User: The target is a DUF370 domain-containing protein, with this sequence: MSRSRELISLGPESLVLRERIVAIVKPDTIPIQRLIRRYDGEGQLIDLTGGGKARAAVITDAGFIILSPLRPKTIAARFLEAGDGMEKEEEK

The starting nanobody, numbered sequentially along its chain, is: EVQLVESGGGLVQAGGSLRLSCVASGITLGDYASAWYRQPPGNERDWVATINPLAINYADSVKGRFTVSRDNAKNTLYLQMNSLEPEDTATYYCWDFRSKIWGQGTLVTVSS

Expert: All structures and binding changes discussed here come from computational prediction, not laboratory measurement.

User: The first trial gives the nanobody glutamate in place of Asp31 in CDR1 and tyrosine in place of Phe97 in CDR3. What happens?

Expert: The pair is predicted to improve binding, and this variant becomes the parent sequence. Like the aspartate, Glu31 forms salt bridges with the target's Arg5 and Arg20, rests against Leu17 and lies near the like-charged Glu19. Tyr97 keeps the ring's packing on the target's Gln44 and Gly63 and adds a hydrogen bond to Gln44. That bond may help, though neither mutation is tested alone.

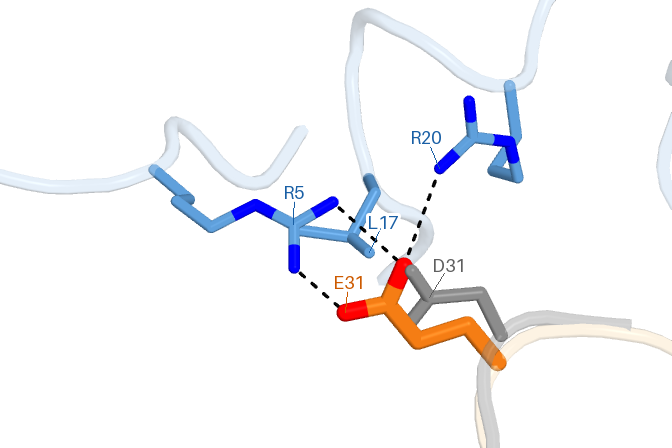
Glutamate in place of Asp31, with the old side chain gray, the new one orange, and the target's Arg5, Leu17 and Arg20 blue. These views use one predicted model apiece and draw its polar contacts as dashes; the text counts only contacts that most of the models share.

User: What about serine in place of Ala33 in CDR1, with threonine in place of Asn52 in CDR2?

Expert: The calculation strongly disfavors this and finds no reliable binding pose. In the parent, Ala33 makes a backbone-to-backbone hydrogen bond with the target's Ala62 and touches Gly63, while Asn52 lies against Ile46 and Phe64. The contacts don't explain why such modest changes cost so much.

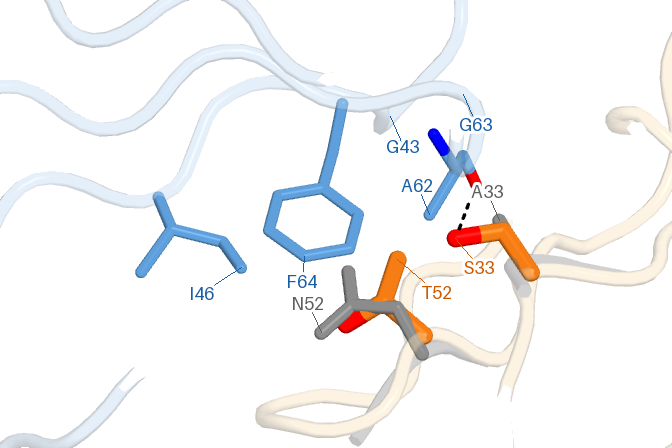
Serine at 33 and threonine at 52, with target residues Ile46, Ala62, Gly63 and Phe64.

User: And asparagine in place of Leu54 with aspartate in place of Asn57, both in CDR2?

Expert: Binding is predicted to be greatly impaired, with no trustworthy pose. Leu54 ordinarily covers the target's hydrophobic Ile46 and Ile66, and Asn57 sits against Gly43. A polar amide probably suits the isoleucines poorly, though the new charge at 57 could also contribute.

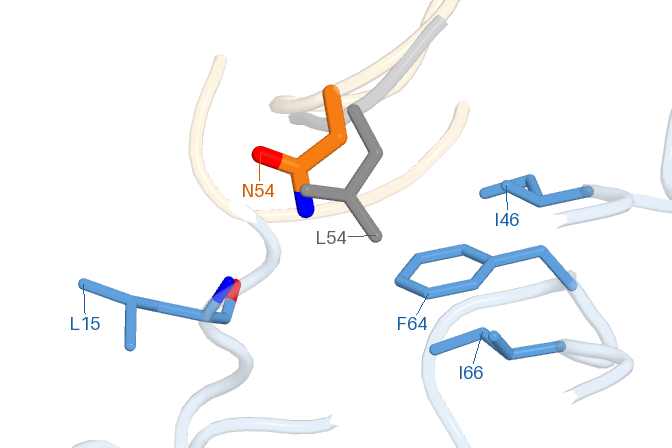
Asparagine at 54, overlaid on the parent's pose, with target residues Ile46, Phe64 and Ile66.

User: Suppose CDR2 takes arginine in place of Asn52 and isoleucine in place of Pro53.

Expert: That is heavily disfavored, and the model cannot place the nanobody with confidence. Both original residues meet the target's Phe64, and Asn52 also meets Ile46. Arginine may be too long and charged for this nonpolar patch, and losing proline may loosen the loop.

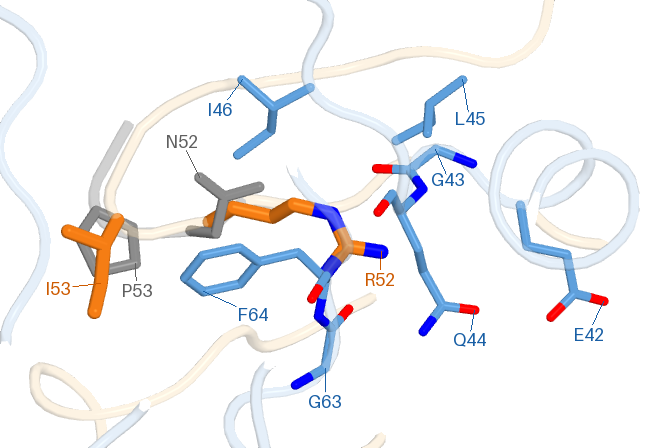
Arginine at 52 and isoleucine at 53, overlaid on the parent's pose, with target residues Ile46 and Phe64.

User: How does histidine in place of Tyr32 in CDR1 fare alongside arginine in place of Pro53?

Expert: The prediction is much weaker binding, without a dependable pose. The parent's Tyr32 hydrogen-bonds to the target's Arg20 and packs against Arg20, Asp61 and Ala62. Histidine may not span that site, while arginine brings a charge to where proline meets the target's Phe64.

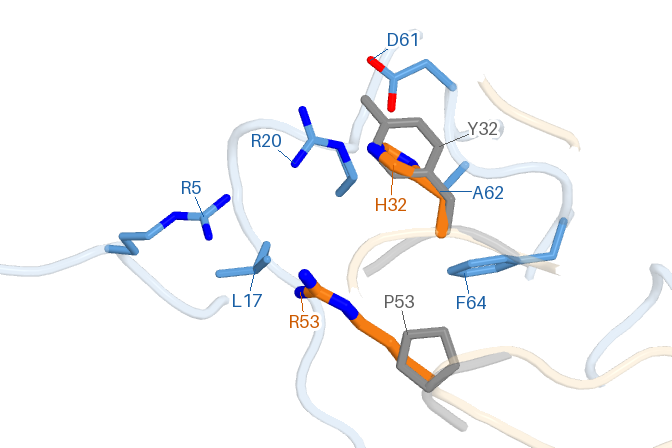
Histidine at 32 and arginine at 53, overlaid on the parent's pose, with target residues Arg20, Asp61, Ala62 and Phe64.

User: What about arginine in place of Tyr32 and aspartate in place of Pro53?

Expert: This too is strongly disfavored, and no convincing complex emerges. Arginine would trade the ring for a positive charge beside the target's Arg20. With either charge at 53 now appearing in a poor variant, the target's Phe64 plausibly prefers a nonpolar neighbor, but the changes at 32 confound that reading.

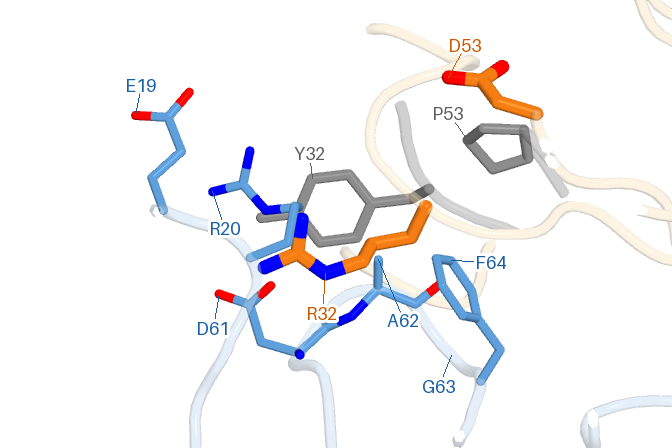
Arginine at 32 and aspartate at 53, overlaid on the parent's pose, with target residues Arg20, Asp61 and Phe64.

User: Next is glutamate in place of Tyr32, with tryptophan in place of Tyr97.

Expert: These mutations are predicted to impair binding severely, leaving the pose uncertain. Glutamate could in principle pair with the target's Arg20, but it lacks tyrosine's flat packing surface and would lie near Asp61. Tryptophan removes the hydroxyl that bonds to the target's Gln44.

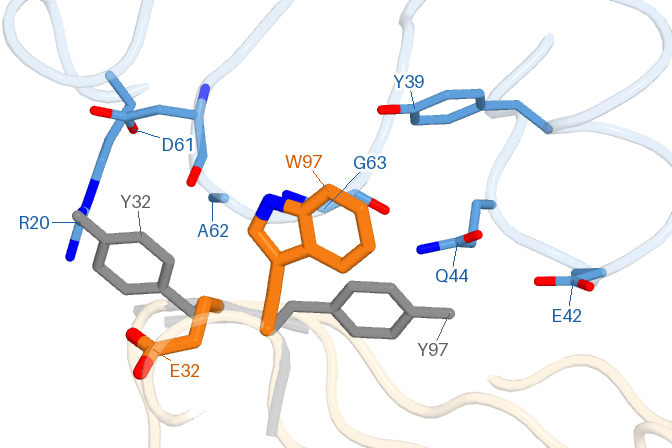
Glutamate at 32 and tryptophan at 97, with target residues Arg20, Gln44, Asp61 and Gly63.

User: And aspartate in place of Ser34 in CDR1, with threonine in place of Asn52?

Expert: The calculation strongly favors this pair, and the variant becomes the parent sequence. Neither residue at 34 makes a consistent target contact, and Thr52 packs on the target's Ile46 and Phe64 as asparagine did. Nearby, the nanobody's Asn57 gains a hydrogen bond to the backbone of the target's Leu45. CDR2 may be seated better, but the credit cannot be divided. Threonine at 52 is evidently acceptable here, which casts suspicion on Ser33 in the second trial.

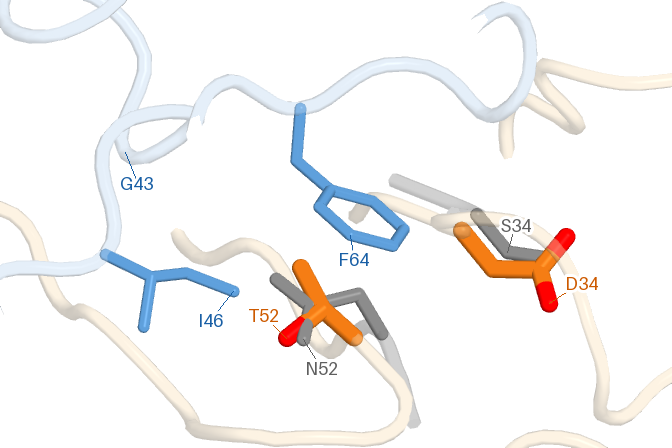
Aspartate at 34 and threonine at 52, with target residues Gly43, Ile46 and Phe64.

User: From that parent, what follows from tyrosine in place of Glu31 and serine in place of Tyr32?

Expert: Binding is predicted to suffer greatly. The salt bridges to the target's Arg5 and Arg20 disappear, and Tyr31 only grazes Leu17, Arg20 and Ala62. Ser32 retains just the contact with Ala62. The nanobody's Arg98 also ends up near the target's Arg20, so that arginine loses its partners and gains a probably repulsive neighbor.

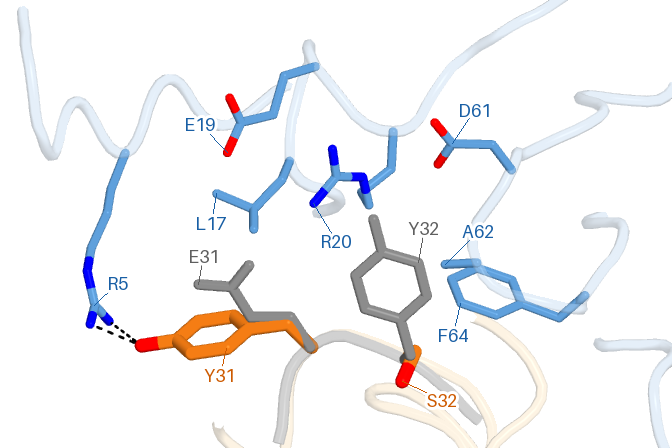
Tyrosine at 31 and serine at 32, with target residues Arg5, Leu17, Arg20 and Ala62.

User: What about serine in place of Ala33 with phenylalanine in place of Leu54?

Expert: The pair is heavily disfavored, despite making new contacts. Ser33 keeps alanine's interactions and adds hydrogen bonding to the target's backbone at Ala62 and Gly63. Phe54 reaches beyond the target's Ile46 and Ile66 to Leu15, Val16 and Phe64. However, three contacts from nanobody to target vanish: Glu31 with Leu17, Ala55 with Ile46, and Asn57 with the Leu45 backbone. The added bulk may push the loops out of position.

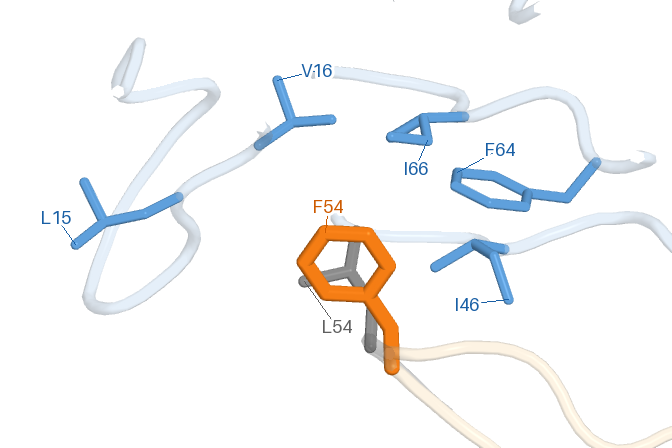
Phenylalanine at 54, with target residues Leu15, Val16, Ile46, Phe64 and Ile66.

User: And phenylalanine in place of Leu54 with phenylalanine in place of Tyr97?

Expert: Again the calculation predicts a large impairment. Phe97 keeps its packing but cannot hydrogen-bond to the target's Gln44. Phe54 spreads over the same wider patch, and the nanobody's Ala55 and Asn57 lose the same contacts as before. That repetition suggests the ring displaces its CDR2 neighbors.

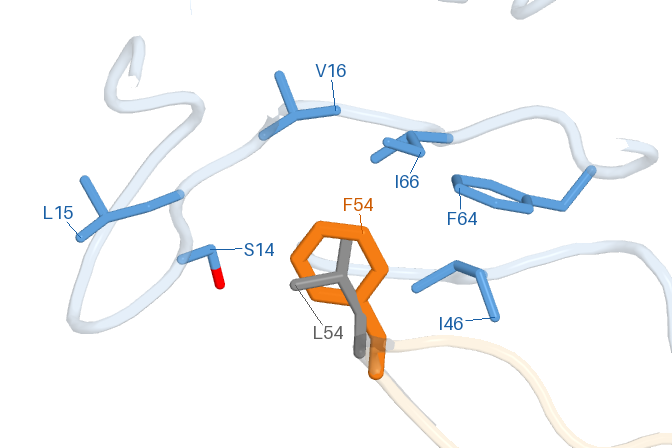
Phenylalanine at 54, with target residues Ser14, Leu15, Val16, Ile46, Phe64 and Ile66.

User: How about tyrosine in place of Thr50 in CDR2 and glutamine in place of Tyr97?

Expert: This is strongly disfavored, with no credible pose. Thr50 hydrogen-bonds to the backbone of the target's Glu42 and sits against Gly43, a close approach that probably leaves little room for tyrosine. Glutamine also gives up the ring that lies on the target's Gln44 and Gly63.

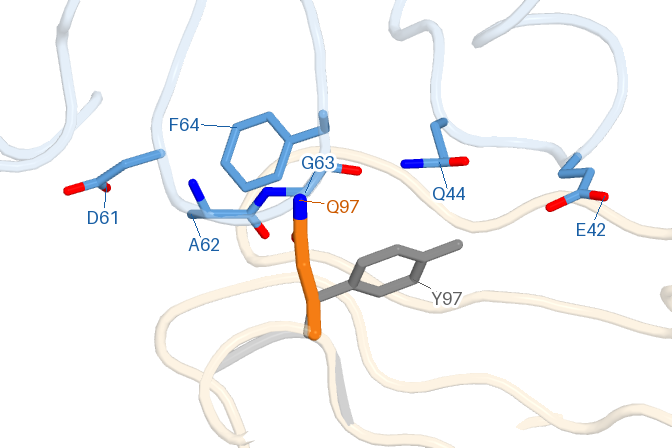
Glutamine at 97, overlaid on the parent's pose, with target residues Glu42, Gln44 and Gly63.

User: What happens with isoleucine in place of Thr28 in CDR1 and glycine in place of Ala55 in CDR2?

Expert: Predicted binding is essentially unchanged, and the parent stays. Position 28 has no persistent target contact with either side chain. Glycine only brushes the target's Ile46, where alanine packed against it, so that methyl group seems to matter little.

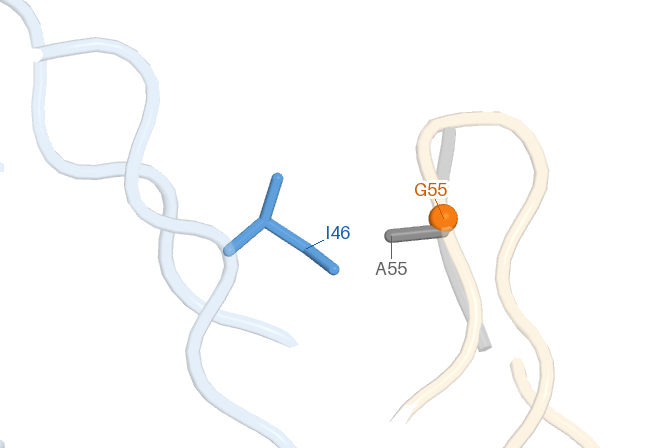
Glycine at 55, with the target's Ile46.

User: And asparagine in place of Glu31 with histidine in place of Tyr97?

Expert: The combination is predicted to impair binding. Asn31 still touches the target's Leu17 but, being neutral, forms no salt bridges with Arg5 or Arg20. His97 stays against the target's Gln44 and Gly63 without the hydrogen bond. Packing alone seems not to replace these polar interactions.

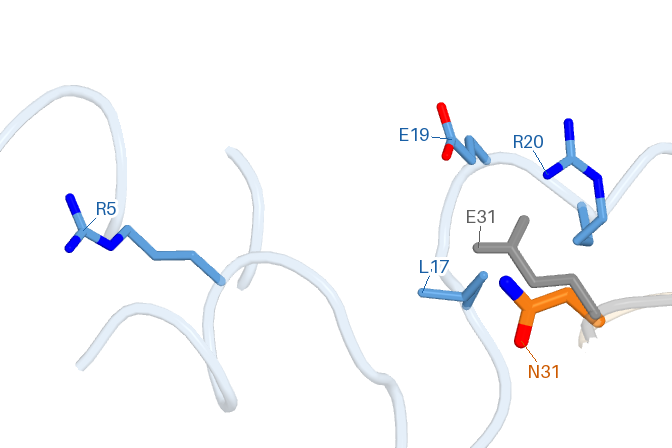
Asparagine at 31, with target residues Arg5, Leu17, Glu19 and Arg20.

User: Suppose the nanobody has isoleucine in place of Ala33 and asparagine in place of Thr50.

Expert: The calculation disfavors that sharply and settles on no reliable pose. Both parent residues are small and bond to the target's backbone, Ala33 at Ala62 and Thr50 at Glu42. Each also lies against a target glycine, so larger side chains may hold the surfaces apart.

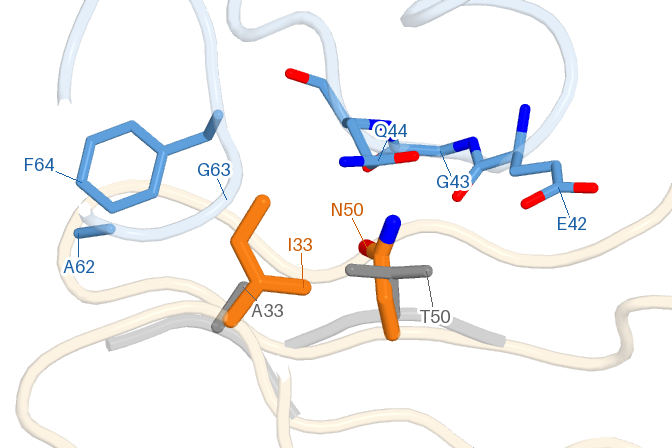
Isoleucine at 33 and asparagine at 50, overlaid on the parent's pose, with target residues Glu42, Gly43, Ala62 and Gly63.

User: What about lysine in place of Thr52 and asparagine in place of Leu54?

Expert: Binding is predicted to be far weaker, and the pose is unresolved. The parent's threonine and leucine together cover the target's Ile46, Phe64 and Ile66. A charged chain and an amide are probably poor partners for that hydrophobic surface.

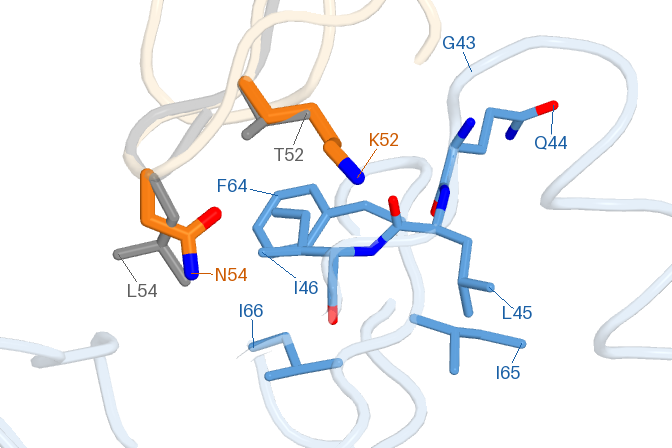
Lysine at 52 and asparagine at 54, overlaid on the parent's pose, with target residues Ile46, Phe64 and Ile66.

User: And phenylalanine in place of Tyr32 with tryptophan in place of Tyr97?

Expert: These mutations are disfavored by the calculation. Both rings preserve the packing, Phe32 on the target's Arg20, Asp61 and Ala62, and Trp97 on Gln44 and Gly63. The hydrogen bonds to Arg20 and Gln44 are lost, suggesting that at least one tyrosine hydroxyl contributes.

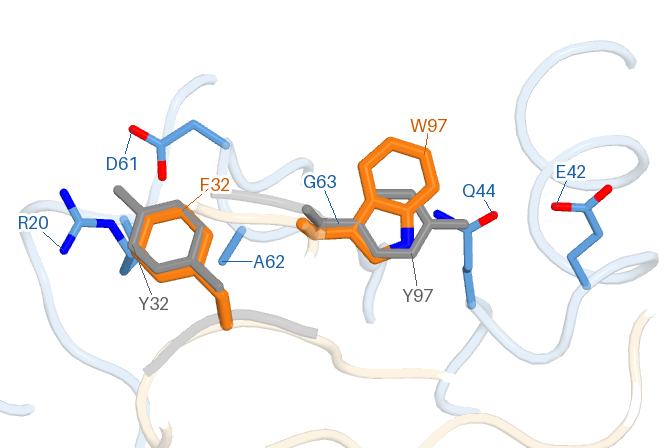
Phenylalanine at 32 and tryptophan at 97, with target residues Arg20, Gln44, Asp61, Ala62 and Gly63.

User: How does lysine in place of Thr52 fare with phenylalanine in place of Tyr97?

Expert: A large impairment is predicted, with no well-defined complex. Phenylalanine cannot bond to the target's Gln44, but other designs with Phe97 keep a pose. Lysine beside the target's Ile46 and Phe64 is therefore the likelier cause.

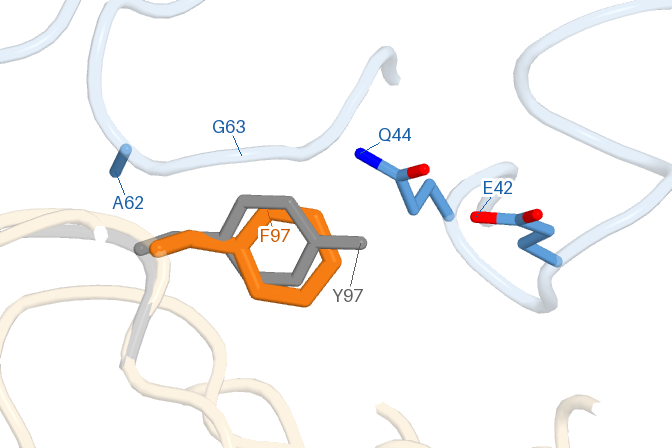
Phenylalanine at 97, overlaid on the parent's pose, with target residues Gln44, Ala62 and Gly63.

User: What about isoleucine in place of Tyr32 and histidine in place of Tyr97?

Expert: The pair is strongly disfavored and yields no dependable pose. Both hydroxyls go, along with their bonds to the target's Arg20 and Gln44. Since His97 keeps its packing in an earlier variant, suspicion falls more on branched isoleucine replacing the flat ring at 32.

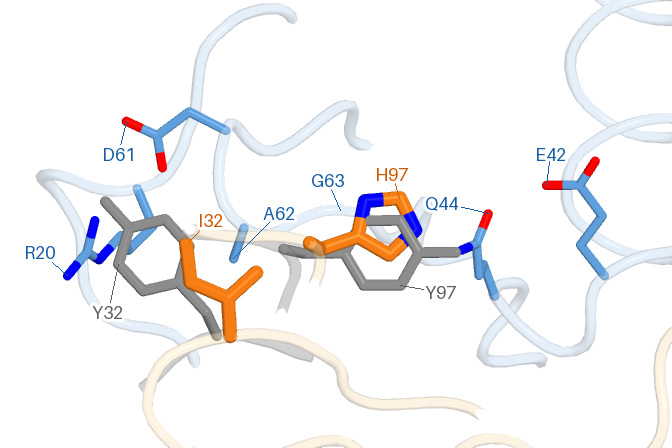
Isoleucine at 32 and histidine at 97, with target residues Arg20, Gln44, Asp61 and Ala62.

User: Which design is best overall?

Expert: The variant from the eighth trial, carrying Glu31, Asp34, Thr52 and Tyr97. It is predicted to bind far better than the starting nanobody, with a confidently modelled interface.

Its sequence is: EVQLVESGGGLVQAGGSLRLSCVASGITLGEYADAWYRQPPGNERDWVATITPLAINYADSVKGRFTVSRDNAKNTLYLQMNSLEPEDTATYYCWDYRSKIWGQGTLVTVSS

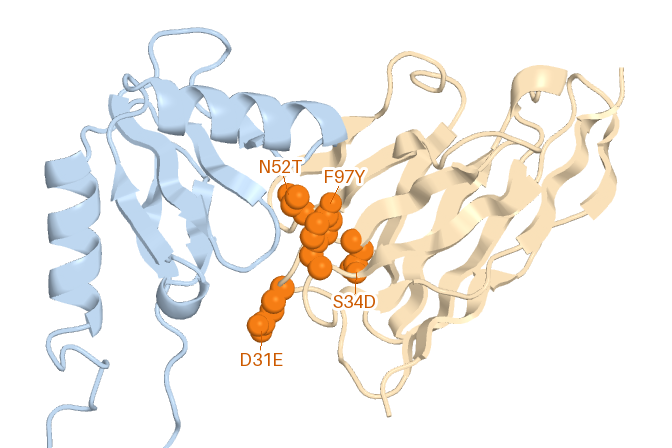
The final complex, with the target pale blue, the nanobody pale orange, and side chains that differ from the start as orange spheres.

User: What does this target want from a binder?

Expert: The predictions favor an acidic residue at nanobody position 31, facing the target's Arg5 and Arg20, and tyrosines at 32 and 97, which pack while hydrogen-bonding to the target's Arg20 and Gln44. They favor small residues where the backbones approach, namely Ala33 and Thr50.

Over the target's Ile46, Phe64 and Ile66, the preferred binder residues are the compact Thr52, Pro53 and Leu54, with Asn57 bonding to the target's Gly43 and Leu45 backbone. Asp34 accompanies Thr52 in the large predicted gain, although its role is unexplained. The framework's Tyr37 and Trp47 hold the target's Glu42 but are never varied, while positions 28 and 55 appear tolerant.

Because the mutations come in pairs, individual preferences remain inferences. The calculations argue against losing the acid or the tyrosines, enlarging 33 or 50, placing charges at 52 or 53, and making 54 either polar or aromatic, even when a larger ring touches more of the target.